# Nanobody design against a Bacillaceae flagellar protein

Target, a flagellar protein from Bacillaceae: MCVWEQFLTVTKELKHTVEQPVTDQNRAGIIADIQKLLAKRDDLLPHLPQPSRSEQELVRAVGNHDLVINQKMEFLFEGLKRDMRNMKKQKKSKQSYTNPYQSISGYDGMYLDHKK

Starting nanobody, numbered sequentially along the chain: QWQLVESGGGLVQAGGSLRLSCTASGRNSDLNNMGWYRQTAGNEREWVAFIRSGGKTKYADSVKGRFTISRDNAKNTVYLQMNSLKPEDTAVYYCARLAFDFGSGEIRFYWGQGTPVTVSS

Structure prediction before any mutation:
């Protein structure tokens, strides 16, 4: 399997994972899956070759999936930030709050050049 | 229109250090998804170091702990600090940028011309 096909496969899995509704029961599993898939993409990224003509559709599919992934990740993190702020306002105690998404909070997606 | 120019290569004794620079020219350039690669005669280019748009860095196992990639967005320059150089680090070093245009589906690699590094024993 060529590097672009591997990248598309991981990207499709990531899209599927971020599209799942998050519940208290599946949250940890979803976070772990996102972390693993982001790490796989990070490992592949520097090895991507110049795509051949036959690979152009694979590249477009990666891009289309990545747009959806970025949107879903953005919603996930903004919802978490809001929940953390609300929990701190409700709790005046000394108890600390641990961010369950901290292991994946460094996600920056595949944002490349903006062309205008 | 987008061009990368490497500099800083040369001859150095084993154990020495060099700092490579890669200056980007062109419009709308954040130094996103930039990397250093190297090539010896008869071999494929080998990835060395990579820096993403958010600043996260990654390194090939063979250089981890000895090489550091960094960037200065104000100067449009990516650096590779190479310490504790070994004869096996001898290669032509290339700066590269991976640019995705998801609107058009185009992917472009931008490569510099290469800067040779020779590490003598």
């Amino acid at each position: 399997m060529c590097v672009w096909e591997q990248f598309l496969t991981v990207t499709k899995e990531l899209k599927h994972t971020v599209e799942q509704p998050v519940t208290d029961q599946n949250r940890a599993g979803i976070i772990a899956d996102i972390q693993k898939l982001l790490a796989k993409r990070d490992d592949l990224l520097p090895h991507l070759p110049q795509p051949s003509r036959s690979e152009q559709e694979l590249v477009r599919a990666v891009g289309n999936h990545d747009l959806v992934i970025n949107q879903k990740m953005e919603f996930l993190f903004e919802g978490l930030k809001r929940d953390m702020r609300n929990m701190k306002k409700q709790k005046k105690s000394k108890q600390s709050y641990t961010n369950p998404y901290q292991s994946i909070s460094g996600y920056d997606g595949m944002y490349l050049d903006h062309k205008k | 229109q987008w061009q990368l120019v490497e500099s800083g290569g040369g001859l150095v004794q084993a154990g020495g250090s060099l700092r490579l620079s890669c200056t980007a020219s062109g419009r709308n350039s954040d130094l996103n998804n930039m990397g250093w690669y190297r090539q010896t005669a008869g071999n494929e280019r080998e990835w060395v170091a990579f820096i993403r748009s958010g600043g996260k860095t990654k390194y090939a196992d063979s250089v981890k702990g000895r090489f550091t990639i960094s960037r200065d967005n104000a100067k449009n320059t990516v650096y590779l600090q190479m310490n504790s150089l070994k004869p096996e680090d001898t290669a032509v070093y290339y700066c590269a940028r991976l640019a995705f245009d998801f609107g058009s589906g185009e992917i472009r690699f931008y490569w510099g011309q290469g800067t040779p590094v020779t590490v003598s024993s």

All structures and mutation effects come from computation, not from experiment.

Round 1. Three CDR3 mutations come together: leucine 98 to phenylalanine, phenylalanine 100 to lysine and phenylalanine 109 to tyrosine. Leu98 rests on target Leu45 and Leu48, Phe100 on target Leu112, and Phe109 on target Leu48, Pro49 and Gln50. The prediction is a regression from the starting design, which remains the current lead. No reliable binding pose emerges. Crowding, or a charge introduced among hydrophobic side chains, could be responsible, but the mutations cannot be separated.

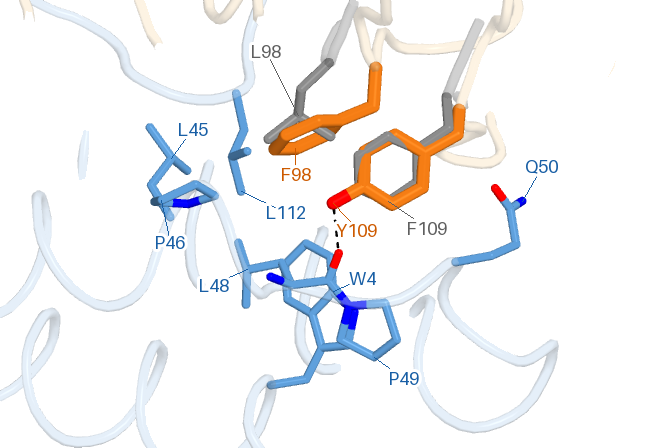
Leucine 98 to phenylalanine and phenylalanine 109 to tyrosine near target Leu45, Leu48 and Pro49, with old side chains gray, new ones orange and target residues blue. Throughout, dashed lines are the polar contacts of just the one model drawn; the text counts only contacts that most of the models share.

Round 2. Serine 53 to aspartate in CDR2 accompanies leucine 98 to isoleucine and isoleucine 107 to methionine in CDR3. Ser53 hydrogen-bonds to target Asp108, Leu98 meets target Leu45 and Leu48, and Ile107 lies against target Trp4 and Val59. This binder roughly matches the current lead in predicted binding and is not kept. Asp53 faces the like charge of target Asp108, which also loses its hydrogen bond to the binder's Gly54 backbone. Ile98 only grazes the target, while Met107 adds target Leu48, so gains and losses may cancel.

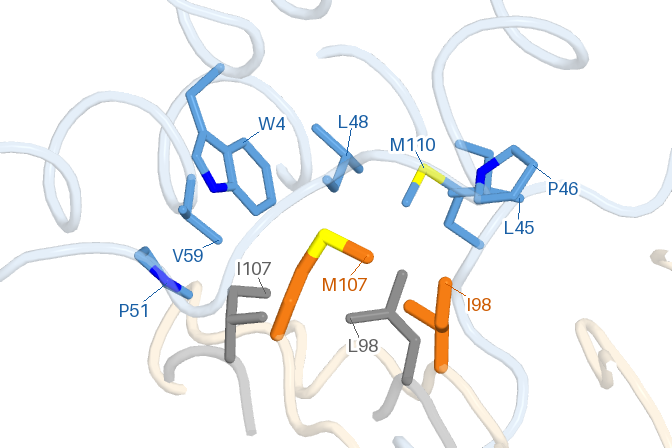
Isoleucine 107 to methionine and leucine 98 to isoleucine, with target Trp4, Leu45, Leu48 and Val59.

Round 3. Glycine 103 to aspartate alters a CDR3 residue with no consistent target contact. The calculations indicate that it disfavors complex formation, and glycine stays. The variant cannot be placed with confidence. The loop may need a backbone shape that glycine adopts easily, or may tolerate charge poorly here.

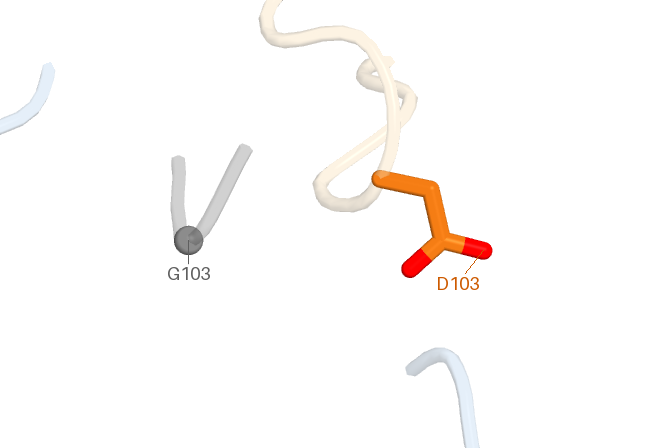
Glycine 103 to aspartate, laid onto the earlier design's pose, with no target residue near enough to draw.

Round 4. Phenylalanine 50 to valine replaces a CDR2 ring that covers target Leu45 and Pro46. In sum, it is a predicted setback and is dropped. No dependable pose remains. Valine is hydrophobic too, but probably too short to cover the same surface.

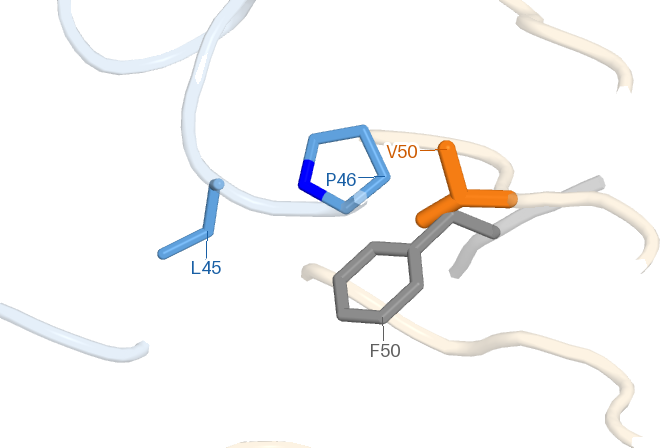
Phenylalanine 50 to valine beside target Leu45 and Pro46.

Round 5. The mutations are aspartate 30 to serine in CDR1, arginine 52 to serine in CDR2 and phenylalanine 109 to tryptophan. Asp30 brushes target Asp113, Arg52 forms salt bridges with target Asp42 and Asp108, and Phe109 lies along target Leu48 to Gln50. Predicted engagement with the target fades, so the current lead stands. The variant has no convincing pose. Lost charge pairing and an oversized ring are both plausible causes, neither tested alone.

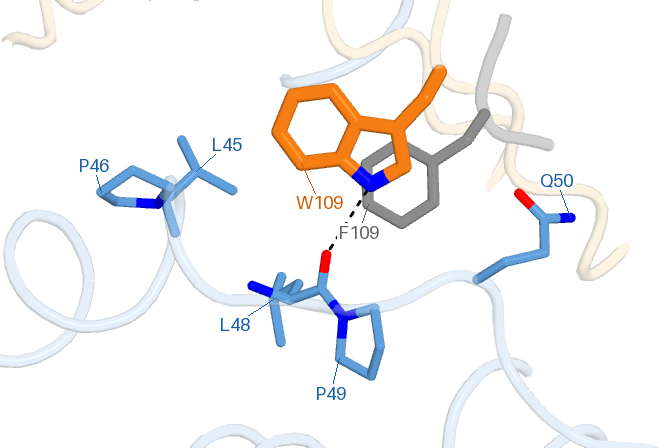
Phenylalanine 109 to tryptophan, with target Leu48, Pro49 and Gln50.

Round 6. Serine 104 to tyrosine changes a CDR3 residue in glancing contact with target Arg60. Against the target, this is a computed regression, and serine is retained. The complex no longer settles into a trustworthy arrangement, leaving no contacts to explain the result. A rigid aromatic ring may fit this part of the loop poorly.

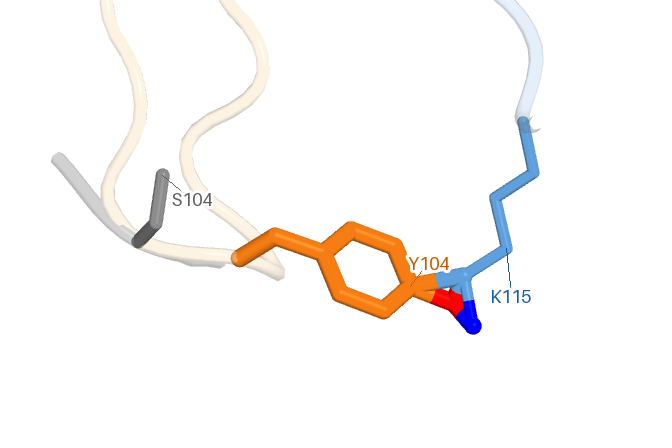
Serine 104 to tyrosine, with target Lys115.

Round 7. Isoleucine 107 to valine trims one carbon from the side chain lying against target Trp4 and Val59. The binder carrying it outperforms the current lead in predicted binding and takes its place. Val107 keeps both partners and adds target Pro51. The compact branched side chain probably nestles more comfortably into this hydrophobic patch.

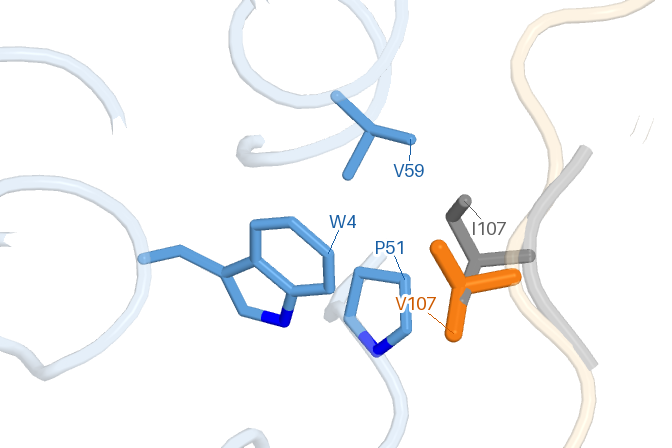
Isoleucine 107 to valine among target Trp4, Pro51 and Val59.

Round 8. Glycine 54 to serine adds a side chain at a CDR2 position with no persistent target contact in the current lead. The calculations indicate that this disfavors the complex, and it is set aside. The Ser54 backbone hydrogen-bonds to target Asp108, an apparent gain that does not explain the decline.

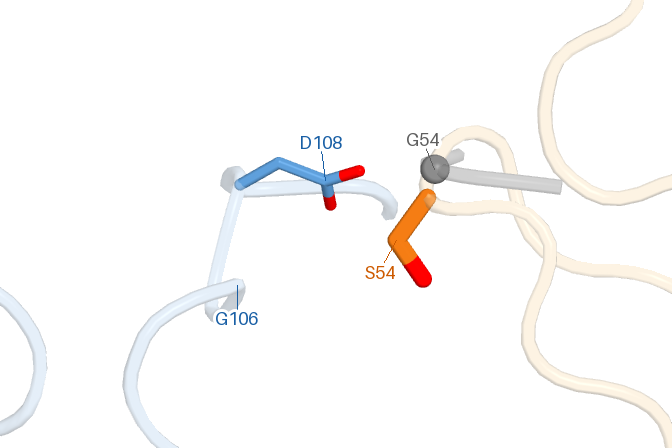
Glycine 54 to serine near target Gly106 and Asp108.

Round 9. Arginine 52 to threonine shortens a side chain that now leans on target Asp42 and Leu45 and forms a salt bridge with that aspartate. The computed verdict is a setback, and the current lead is unchanged. No credible pose is found. With the neighboring binder residues as they are, arginine's reach and charge seem to help hold CDR2 against this acidic spot.

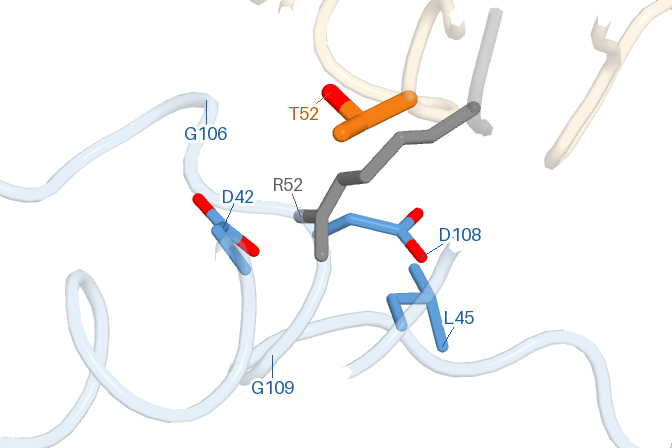
Arginine 52 to threonine, with target Asp42, Leu45 and Asp108.

Round 10. This round combines asparagine 33 to histidine in CDR1, arginine 52 to threonine, and phenylalanine 102 to tyrosine in CDR3. Asn33 skims target Leu45 and Tyr111, Arg52 pairs with target Asp42, and Phe102 sits against target Leu67, Leu112 and His114. Engagement is expected to weaken, and none is kept. His33 contacts target Leu45, Met110 and Tyr111, hydrogen-bonding to the backbone of the latter two. Thr52 loses hold of the target, and Tyr102 trades target Leu67 for Gly63. The histidine's new bonds apparently cannot offset costs elsewhere in the set.

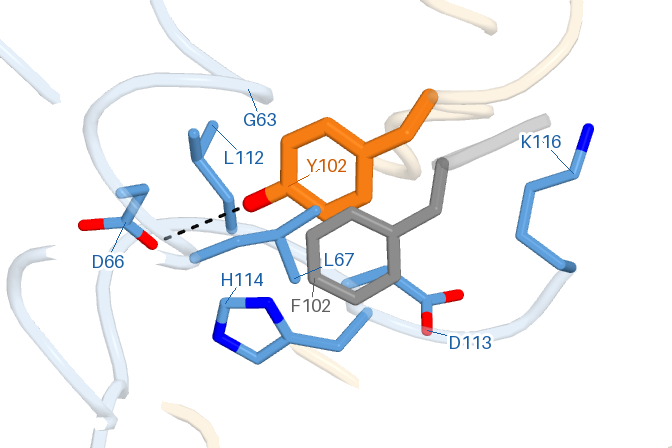
Phenylalanine 102 to tyrosine, with target Gly63, Leu67, Leu112 and His114.

Round 11. Phenylalanine 102 to tyrosine now comes alone, adding a hydroxyl to the ring that meets target Leu67, Leu112 and His114. The modelled result is a regression, so phenylalanine stays. Tyr102 keeps those partners, adds target Gly63, Asp66 and Met110, and hydrogen-bonds to that aspartate, while binder Asn33 gains packing against target Tyr111. These richer contacts do not account for the outcome. Removing water from the hydroxyl may cost more than its bond returns.

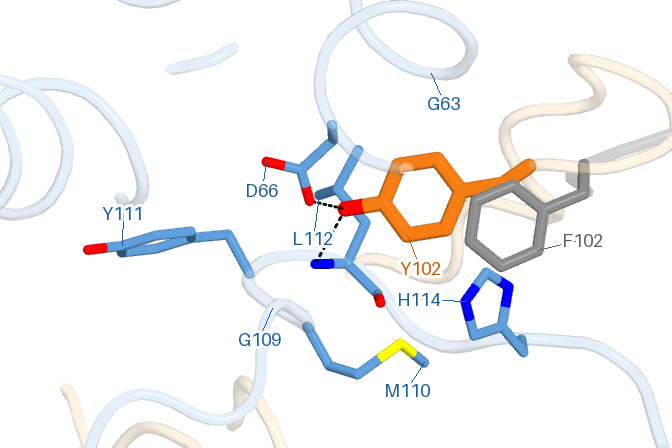
Phenylalanine 102 to tyrosine, with target Gly63, Asp66, Met110 and Leu112.

Round 12. Phenylalanine 109 to methionine replaces the ring resting on target Leu48 and Pro49, at a position whose backbone hydrogen-bonds to target Gln50. This binder about matches the current lead in predicted binding and is not adopted. Met109 keeps the backbone bond and shifts its packing to target Gln50. Binder Lys56 gains packing against target Asp42, while binder Phe100 loses target Tyr111. A flexible hydrophobic chain seems an adequate substitute here.

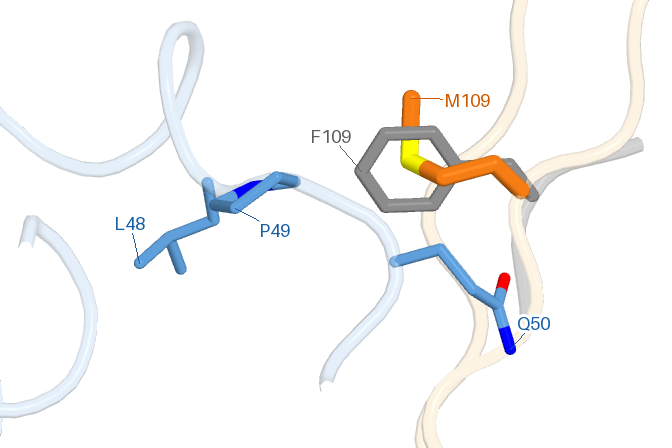
Phenylalanine 109 to methionine beside target Leu48, Pro49 and Gln50.

Round 13. Arginine 27 to glutamine removes a CDR1 charge that makes no lasting target contact. The calculations indicate an essentially neutral effect on complex formation, and the current lead stands. Gln27 also stays clear of the target, suggesting that the position contributes little to the interface.

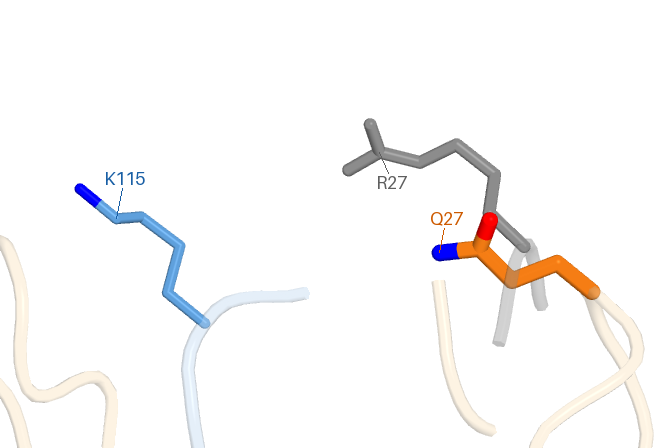
Arginine 27 to glutamine, with target Lys115.

Round 14. Arginine 108 to lysine preserves the charge of a CDR3 residue that lightly touches target Gln50. Overall it is a predicted setback and is discarded. Lys108 has no stable target contact. Elsewhere, binder Asn33 gains a hydrogen bond to the target's Tyr111 backbone and binder Arg52 gains packing against target Asp108, while binder Lys58 and Phe100 lose packing against target Asp43 and Tyr111, respectively. The cost may lie in this scattered rearrangement.

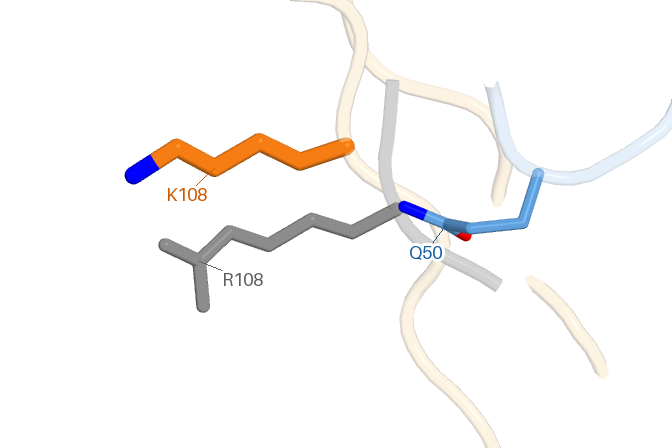
Arginine 108 to lysine near target Gln50.

Round 15. Arginine 52 to threonine and lysine 56 to arginine in CDR2 come with serine 104 to arginine in CDR3. Arg52 and Lys56 both form salt bridges with target Asp42, and the Ser104 backbone hydrogen-bonds to target Arg60. Predicted engagement intensifies greatly, and the variant becomes the current lead. The pose shifts, and binder Phe100 leaves target Tyr111. Thr52 and Arg56 both press against target Asp42, with Arg56 supplying the salt bridge, while Arg104 only brushes target Gln56 and Arg60. Since Thr52 alone is unfavorable, its value evidently depends on its companions. Arg56 may take over the former role of Arg52, though no single mutation can be credited.

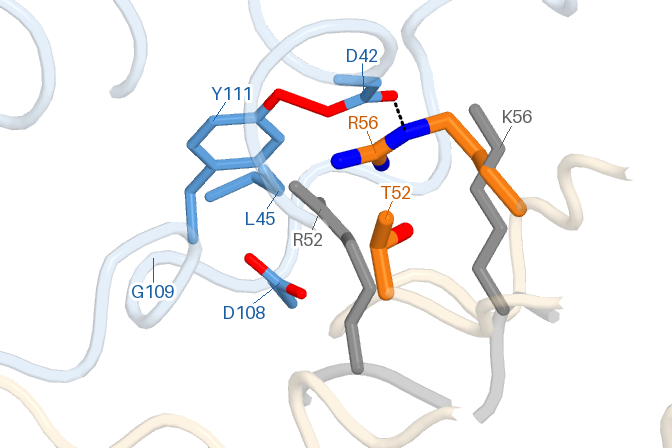
Arginine 52 to threonine and lysine 56 to arginine, with target Asp42, Leu45 and Asp108.

Round 16. Glycine 54 to asparagine changes a residue now in faint contact with target Asp108. The prediction is no appreciable change from the current lead, which keeps glycine. Asn54 lies against target Gly109 and hydrogen-bonds to its backbone. That bond may merely replace one with water.

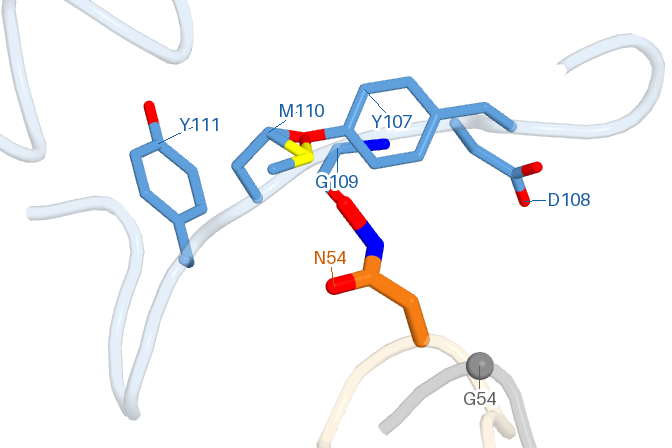
Glycine 54 to asparagine near target Asp108, Gly109 and Met110.

Round 17. Glutamate 106 to aspartate shortens an acidic CDR3 residue that grazes target Pro51, Gln56 and Val59. The binder carrying it is predicted to outperform the current lead, and replaces it. Asp106 is similarly peripheral, skimming target Gln50, Pro51 and Val59. The contacts offer little explanation, though a shorter side chain may give up less freedom on binding.

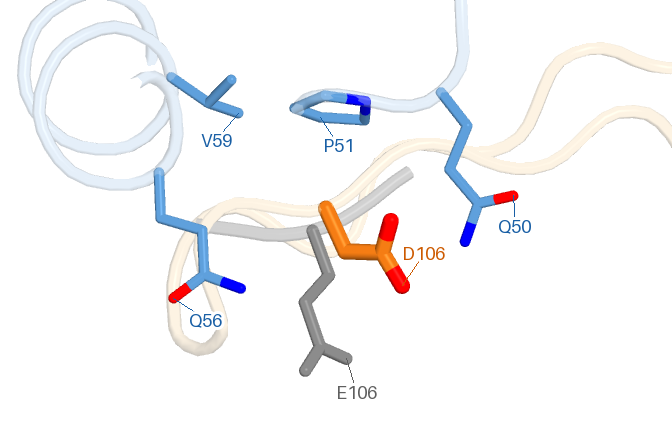
Glutamate 106 to aspartate, with target Gln50, Pro51, Gln56 and Val59.

Round 18. The mutations are serine 53 to lysine, phenylalanine 102 to alanine and aspartate 106 to leucine. Ser53 now hydrogen-bonds to the backbone of target Met110 and Tyr111, Phe102 spans target Val59, Val62, Gly63, Leu112 and His114, and Asp106 makes the light contacts just described. The calculations indicate that the set strongly disfavors complex formation, and it is rejected. In a shifted pose, Lys53 loses the hydrogen bonds, Ala102 retains only target Leu112, and Leu106 stays marginal. Binder Asn33 and Phe100 gain contacts, while binder Asn32, Lys58 and Gly103 lose some. Loss of the ring and of the serine's bonds probably both contribute.

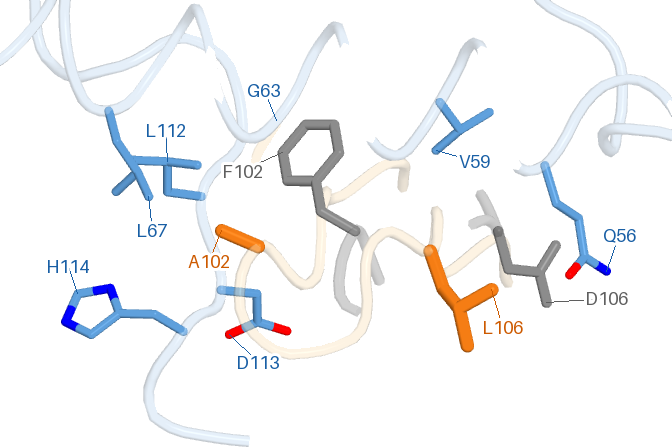
Phenylalanine 102 to alanine and aspartate 106 to leucine, with target Val59, Gly63, Leu112 and His114.

Round 19. Asparagine 32 to serine in CDR1 joins phenylalanine 100 to arginine and phenylalanine 102 to leucine. Asn32 touches target Asp113, Phe100 sits among target Trp4, Leu45, Leu48 and Leu112, and Phe102 bridges the target's Val59 helix and Leu112 loop. In sum, this is a large predicted setback, and the current lead holds. No reliable pose survives. Placing a charge in a hydrophobic cluster is a likely cause, although the other mutations may share responsibility.

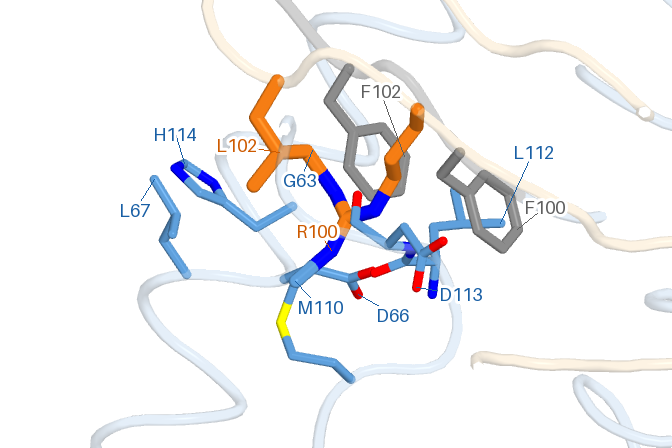
Phenylalanine 100 to arginine and phenylalanine 102 to leucine, with target Gly63, Leu112 and His114.

The best design is the lead from round 17, carrying Thr52, Arg56, Arg104, Asp106 and Val107. It is predicted to bind far better than the starting nanobody, and its interface is modelled with confidence.

Final nanobody: QWQLVESGGGLVQAGGSLRLSCTASGRNSDLNNMGWYRQTAGNEREWVAFITSGGRTKYADSVKGRFTISRDNAKNTVYLQMNSLKPEDTAVYYCARLAFDFGRGDVRFYWGQGTPVTVSS

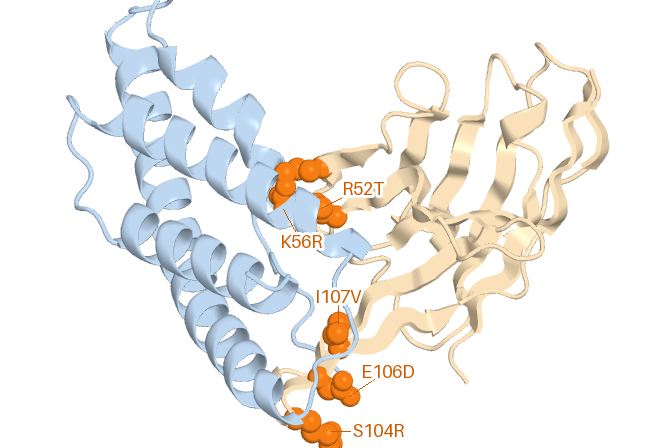
The whole final complex, with the target pale blue, the binder pale orange and side chains that differ from the start as orange spheres.

The predictions favor a hydrophobic CDR3 at the heart of the interface. Binder Phe100 occupies the cluster of target Trp4, Leu45, Leu48 and Leu112, with binder Leu98 alongside on target Leu45. Phe102 connects the target's helix around Val59 to its loop at Leu112 and His114, and does better than tyrosine. At binder position 107, compact valine is preferred to isoleucine against target Trp4 and Pro51. Nearby, binder Phe50 covers target Leu45 and Pro46, supported by framework Trp47 and Tyr37, neither of which is varied.

Around this core, the predictions favor positive charge facing target Asp42 and Asp43, supplied by binder Arg56 and Lys58, while binder Arg97 pairs with target Asp113. Thr52 is favored only in the company of Arg56 and Arg104. The small hydroxyl of binder Ser53 suits the target backbone at Met110 and Tyr111, and aspartate is preferred to glutamate at binder position 106.

In the binder, the predictions argue against valine at 50, serine at 54, aspartate at 103, tyrosine at 104, lysine at 108 and removing Arg52 without compensation. Charge at 100 and smaller side chains at 102 also look unfavorable, though that evidence comes only from combined mutations. Gln27, Asn54 and Met109 are tolerated without benefit, and an extra hydrogen bond alone is no assurance of stronger predicted binding.